The target was an RNA polymerase sigma-70 region 4 domain-containing protein.

Target sequence: MSTYEEVKKHFLCECQSYTYYEQKIAELQRDEAIYPLKAELFLAHADYARRMNYVKDKLSQLDDTTRAMIEYRYIKGFSAEKTSNIVGYAREEIPRKINKNLKKVLTM

Starting minibinder: MSIFSGLSEEELRELIKILNAAIPKYRELIDEQDEIAYEAGSGSPIAKVAFAIADKLEEVLEVLQALYREASRELDRKERERRRRQ

Structure prediction before any mutation:
Amino acid sequence: MSTYEEVKKHFLCECQSYTYYEQKIAELQRDEAIYPLKAELFLAHADYARRMNYVKDKLSQLDDTTRAMIEYRYIKGFSAEKTSNIVGYAREEIPRKINKNLKKVLTM
Amino acid sequence: MSIFSGLSEEELRELIKILNAAIPKYRELIDEQDEIAYEAGSGSPIAKVAFAIADKLEEVLEVLQALYREASRELDRKERERRRRQ
């Protein structure tokens, strides 16, 4: 397994969890207002923020079409067919386009 | 009313870890079928079979994603409850 394939798997797993990280940060912000000196909350918040920023950083480097494909397929979790209908590409072309453009971003 | 309400925080973390490993594997299997369809041509009999297989894998993936979301919500509830009771 190549280094790119490992980085790709990691990035896409972070995309899958992105919405969960968003929800956790909102809840941690409320709890931090109640318990402002609790290091556990600060460390968890920082970790989720770091994970979300990694995803945002890589997505920002992609063209609009590839970014949308990843957002629908991985962040929103839509099926390959539903993603295809929204972005206007044949479903069998989507993995190739994602892989081609993501490789450029993740191997810089 | 979670089906996971009887699990501990540690059990929920382990379940989430299993789901995090499984979901990408199902996406890889689906992508493999879409690659077969691409190579065979989208209107070919081979492509139609590959899409049918991929669609069944999507049904499993949808279930795994729903379980992941529910386990994550329940873990969050237990973490908040623990923080209140310290």

Every structure and outcome here reflects a prediction model's view of the interface, and none was measured in a laboratory.

## Trial 1: Ser42Arg

When Ser42Arg was introduced into the binder, the predicted complex was tighter. Ser42, in a loop, had only grazed the target's Glu92, whereas arginine formed a salt bridge with it. A long, positively charged side chain probably suited an acid at the limit of serine's reach. The variant became the parent, the best design so far and the basis for the next trial.

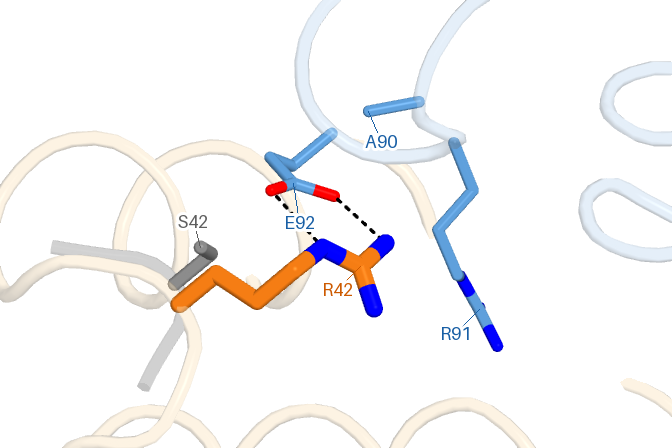
Ser42Arg near target Ala90, Arg91 and Glu92, with the old side chain gray, the new one orange and target residues blue. The close-ups each come from a single predicted structure, whose polar contacts are dashed; the description keeps to bonds found in a majority of the models.

## Trial 2: Glu35Asp and Tyr68Phe

With Glu35Asp and Tyr68Phe, modelled binding rose. In the binder's first helix, the shorter Asp35 kept the salt bridge to target Arg96. In the second helix, Phe68 gave up tyrosine's hydrogen bond to target Ser17 and lay against target Tyr20. Either a less flexible acid or the aromatic contact might have helped, but their effects were not separated. Both substitutions were carried forward.

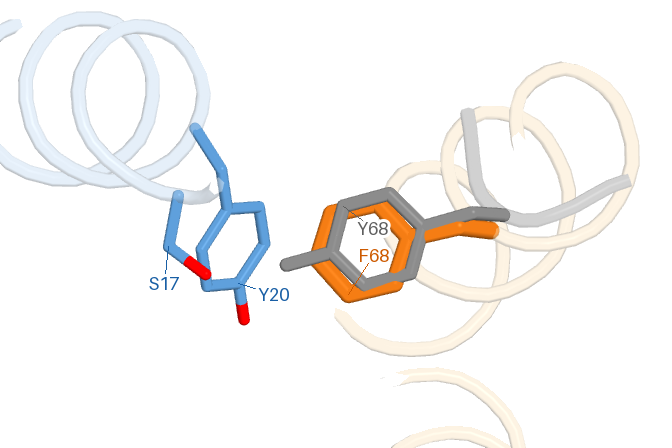
Tyr68Phe beside target Ser17 and Tyr20.

## Trial 3: Ala37Arg and Asp76Glu

Against the parent, the variant with Ala37Arg and Asp76Glu ranked far lower for predicted binding. It could not be placed reliably on the target, so its contacts were unknown. In the parent, Ala37 of the first helix brushed target Glu92, while Asp76 of the second paired with target Lys24 close to the like-charged Glu27. Both replacements were longer, and either might have fitted poorly. Neither was kept.

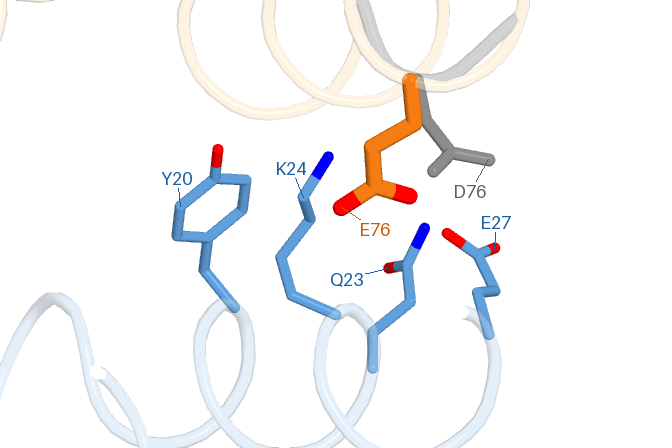
Asp76Glu, laid onto the parent's pose, with target Tyr20, Gln23, Lys24 and Glu27.

## Trial 4: Arg42Glu and Asp76Glu

The mutant carrying Arg42Glu and Asp76Glu was expected to bind far less avidly than the parent. Again, no dependable binding pose emerged. Reversing the charge at binder position 42 would have replaced attraction to target Glu92 with repulsion. Asp76Glu was common to this trial and the previous one, which made it suspect, although it was not tested alone. The parent stood.

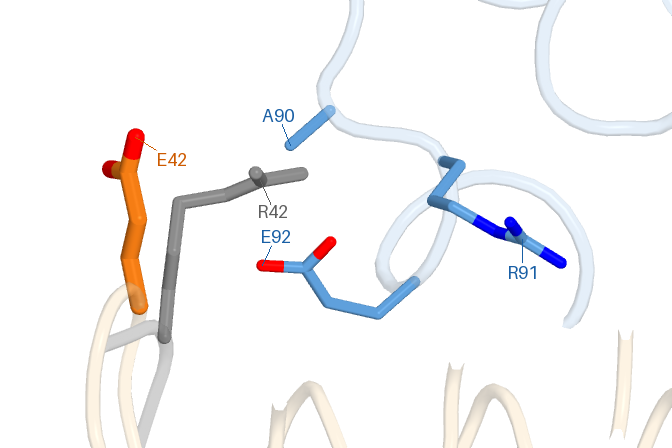
Arg42Glu, laid onto the parent's pose, with target Ala90, Arg91 and Glu92.

## Trial 5: Asp34Tyr

When Asp34Tyr was introduced, the predicted complex was about as tight as before. Asp34, in the binder's first helix, had formed a salt bridge with target Arg91 and touched Glu92. Tyrosine spread across the target's Ala80, Arg91, Glu92 and Pro95. Elsewhere, binder Arg42 came near the like-charged target Arg91, and binder Arg82 and Arg83 lost their bridges to target Glu40. Broader packing may have just offset the electrostatic losses. The parent was unchanged.

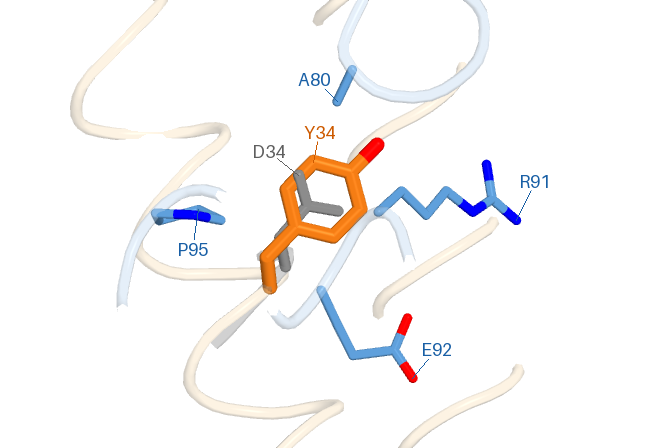
Asp34Tyr among target Ala80, Arg91, Glu92 and Pro95.

## Trial 6: Arg27His and Asp34Tyr

With Arg27His and Asp34Tyr together, computed binding rose. Arg27, in the binder's first helix, had hydrogen-bonded to the backbone of target Arg73 and touched Tyr74, but it also brought positive charge close to Arg73. The smaller, largely neutral histidine rested against both residues, and Tyr34 packed as in the previous trial. Binder Asp31 also gained a salt bridge to target Lys8.

Since Asp34Tyr alone had made little difference, the gain pointed to His27, by itself or in concert with Tyr34, plausibly through relief of charge repulsion. Both substitutions entered the parent.

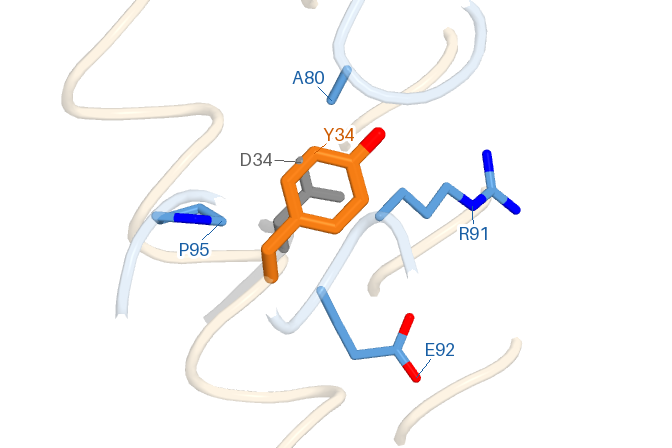
Asp34Tyr with target Ala80, Arg91, Glu92 and Pro95.

## Trial 7: Arg83Trp and Gln86Asp

The variant with Arg83Trp and Gln86Asp ranked about level with the parent for predicted binding. Near the binder's C-terminus, Trp83 kept arginine's contact with target Leu41, losing both a salt bridge to target Asp31 and an unfavorable approach to Lys24. Trp83 and Asp86 each made a backbone-mediated hydrogen bond with target Lys38, which Gln86 had scarcely reached. The exchanges may have balanced, or this end may have contributed little. Neither was retained.

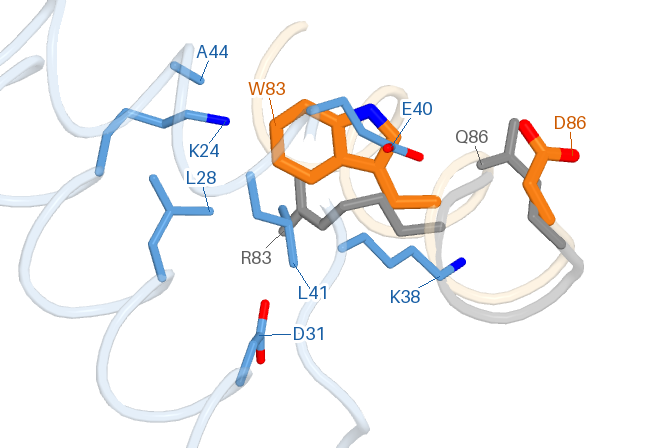
Arg83Trp and Gln86Asp with target Lys24, Leu28, Asp31, Lys38, Glu40, Leu41 and Ala44.

## Trial 8: Phe51Arg and Phe68Tyr

The mutant with Phe51Arg and Phe68Tyr was expected to bind less avidly than the parent. Phe51, in the binder's second helix, had lain against target Arg91 and Glu92. Arginine paired with Glu92 but sat near the positive Arg91, while binder Arg42 lost its own bridge to Glu92. Tyr68 restored the hydrogen bond to target Ser17. The new arginine may simply have displaced an existing ion pair at the cost of aromatic packing, though the tyrosine could have shared the blame. Both were discarded.

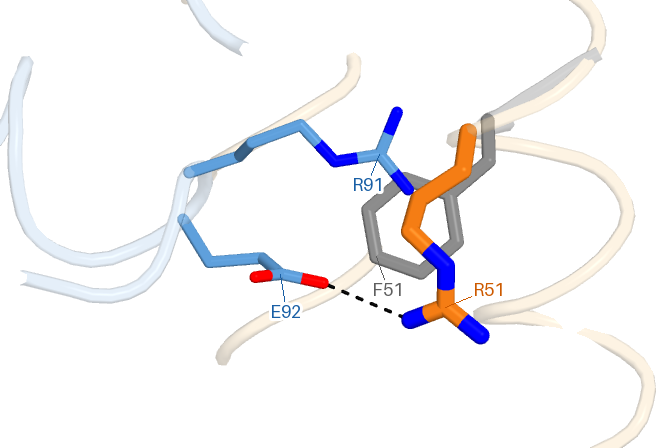
Phe51Arg beside target Arg91 and Glu92.

## Trial 9: Glu79Lys

When Glu79Lys was introduced, the modelled complex was essentially no different in strength. Glu79, late in the binder's second helix, had paired with target Lys24, whereas lysine found no lasting partner. Binder Asp76 gained a hydrogen bond to target Tyr20, and Ser72 lost contact with that ring. The bridge from position 79 appeared dispensable, perhaps because Asp76 also engaged Lys24. The parent kept Glu79.

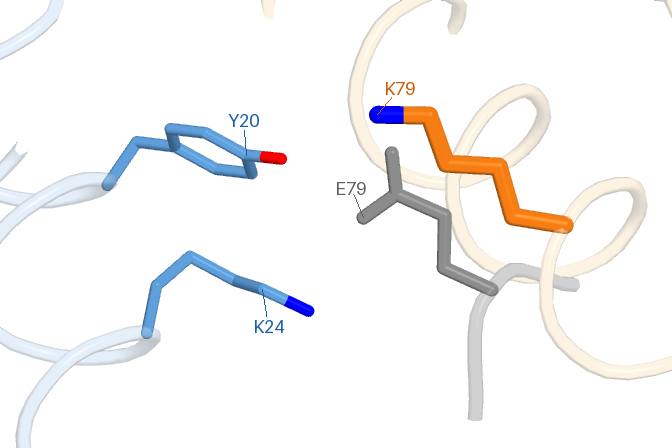
Glu79Lys near target Tyr20 and Lys24.

## Trial 10: Glu58Met

With Glu58Met, predicted binding dropped sharply. The model gave no trustworthy arrangement of the complex. Glu58, in the binder's second helix, had formed a salt bridge with target Arg73, touched Ser79 and accepted a hydrogen bond from the backbone of Ala80. Methionine offered similar length but no carboxylate, suggesting that the site needed polar recognition more than filling. The substitution was rejected.

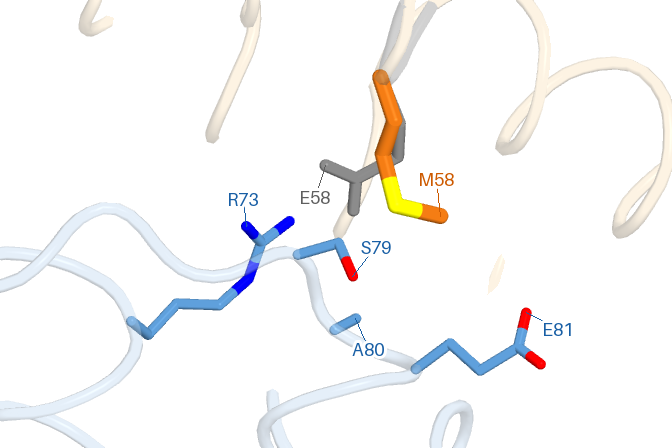
Glu58Met, laid onto the parent's pose, with target Arg73, Ser79, Ala80 and Glu81.

## Trial 11: Arg82Lys

Compared with the parent, the Arg82Lys variant ranked about equally for computed binding. Arg82, toward the end of the binder's second helix, had made only marginal contact with target Glu40, and lysine made no persistent contact. Exchanging one cation for another at the rim of the interface apparently put little at stake. Arginine remained.

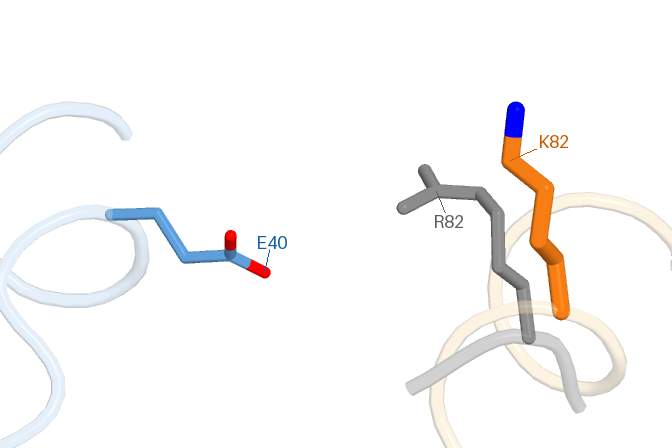
Arg82Lys near target Glu40.

## Trial 12: Tyr38Leu

The Tyr38Leu mutant was expected to bind much as the parent did. Tyr38, in the binder's first helix, had covered target Glu92, Glu93 and Arg96. Leucine lost Glu93 but still met the other residues. Nonpolar contact with the carbon stems of these charged side chains seemed sufficient, with no evident need for a ring or hydroxyl. The substitution was not adopted.

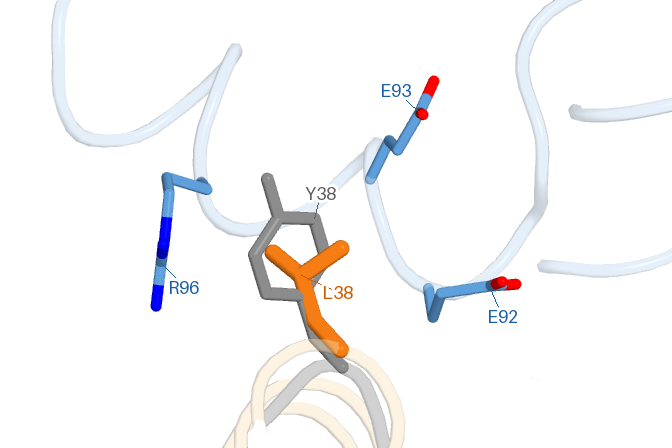
Tyr38Leu against target Glu92, Glu93 and Arg96.

## Trial 13: Asp35Tyr and Glu58Leu

When Asp35Tyr and Glu58Leu were introduced, the predicted complex was far weaker. The binder took a different pose, with Tyr35 against target Leu41 and Leu58 just reaching target Arg51. The former acids' salt bridges to target Arg96 and Arg73 were gone, as was the hydrogen bond to the Ala80 backbone. The new contacts probably reflected a binder that had lost its anchorage, though this trial could not apportion the effect. The parent stood.

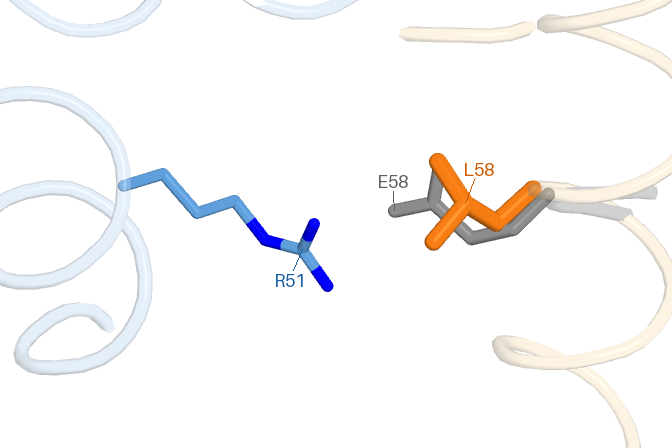
Glu58Leu near target Arg51, with the old binder laid onto the new pose.

## Trial 14: Tyr34Phe and Asp35Gln

With Tyr34Phe and Asp35Gln, modelled binding held about steady. Phe34 covered the same target patch as tyrosine, implying that the ring mattered more than its hydroxyl. Gln35 made only glancing contact with target Arg96, and binder Glu39 also lost its bridge to that residue. Binder Asp55 was no longer close to the like-charged target Glu81, a possible compensation. Ion pairing with Arg96 thus seemed inessential here. Neither substitution was carried forward.

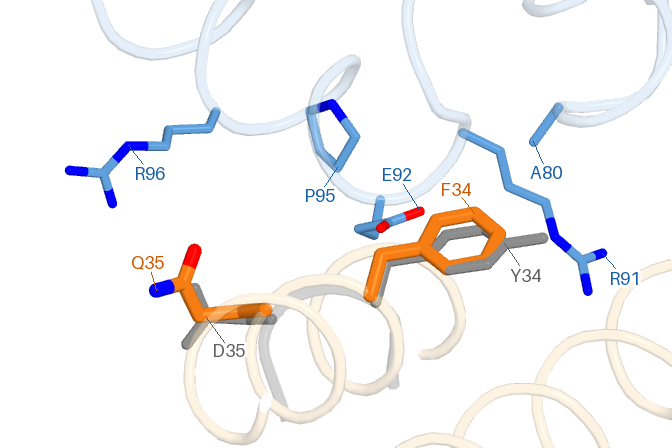
Tyr34Phe and Asp35Gln with target Ala80, Arg91, Glu92, Pro95 and Arg96.

## Trial 15: Glu58Leu

Set against the parent, the Glu58Leu variant ranked far lower for predicted binding. No reliable pose was found. Like methionine, leucine could neither pair with target Arg73 nor accept the hydrogen bond from Ala80, the likely reason for both losses. This substitution alone was therefore enough to account for the setback in trial 13. Glu58 stayed.

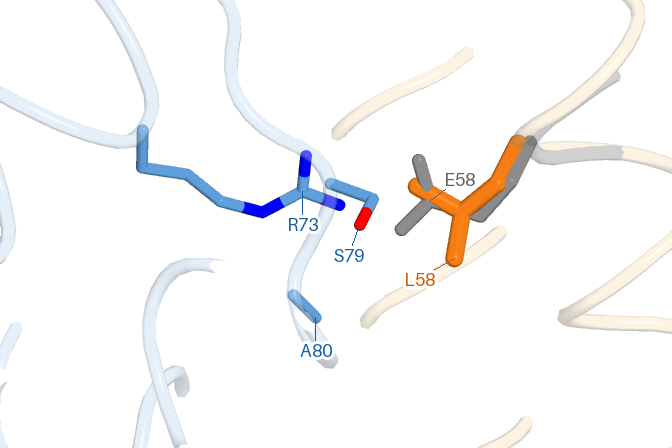
Glu58Leu, laid onto the parent's pose, with target Arg73, Ser79 and Ala80.

## Trial 16: Pro24Tyr

The Pro24Tyr mutant was expected to bind more avidly than the parent. Pro24, in the binder's first helix, had touched only target Leu12, while tyrosine extended over Lys9, Leu12 and Cys13. Binder Asn20 gained hydrogen bonds with target Cys13 and Gln16, although binder Asp31 lost its bridge to target Lys8 and Glu28 approached the like-charged target Glu5. The larger ring probably covered this partly nonpolar surface better, and removing proline may also have regularized the helix. The variant became the parent.

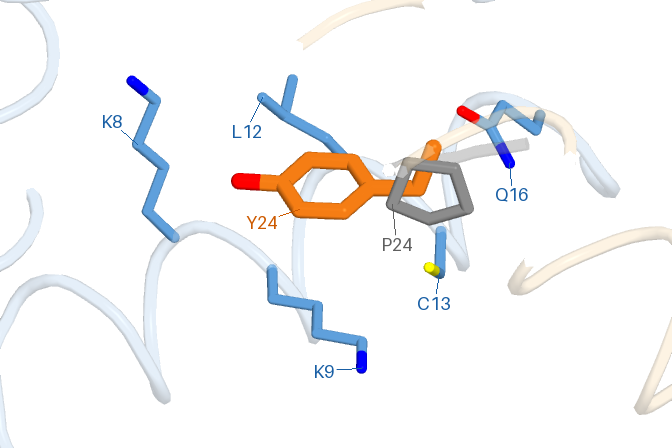
Pro24Tyr with target Lys8, Lys9, Leu12, Cys13 and Gln16.

## Trial 17: Ile30Glu

When Ile30Glu was introduced, the computed complex was about as tight as the parent's. Ile30, in the binder's first helix, had lightly touched target Arg73. Glutamate formed a salt bridge with it, and binder Glu28 gained one with target Lys8. These contacts did not explain the flat outcome, though Arg73 already had a partner in binder Glu58. The substitution was not kept.

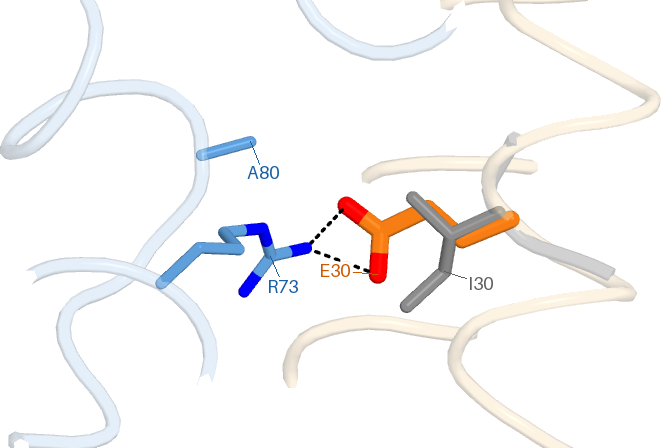
Ile30Glu beside target Arg73 and Ala80.

## The final design

The best design came from trial 16 and carried Pro24Tyr, Arg27His, Asp34Tyr, Glu35Asp, Ser42Arg and Tyr68Phe. It ranked far above the starting binder for predicted binding, with a confidently modelled interface.

Final sequence: MSIFSGLSEEELRELIKILNAAIYKYHELIDEQYDIAYEAGRGSPIAKVAFAIADKLEEVLEVLQALFREASRELDRKERERRRRQ

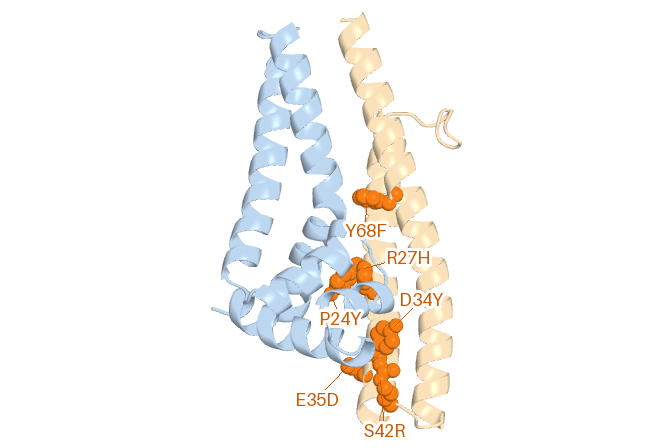
The whole final complex, with the target pale blue, the binder pale orange and side chains that differ from the start as orange spheres.

## What the target wanted

Above all, the predictions favored glutamate at binder position 58, engaging target Arg73 and the Ala80 backbone. They also favored arginine at 42 to reach target Glu92, and tyrosine at 24 to cover target Lys9, Leu12 and Cys13. Histidine at 27, against target Arg73 and Tyr74, was preferred to arginine when accompanied by Tyr34, whose packing phenylalanine could reproduce. Phe51, Phe68 and Asp76 were prudent to retain, though the evidence came only from paired substitutions.

Binder positions 30, 38, 79, 82, 83 and 86 tolerated the replacements tried, as did 35 with glutamine. The predictions argued most clearly against a hydrophobic residue at 58, and less directly against an acid at 42, a longer acid at 76 or arginine at 37 or 51. On this highly charged surface, an added salt bridge did not guarantee better predicted binding. The favored design kept its key acid, reached a further charged partner and laid rings over the target's accessible nonpolar surfaces.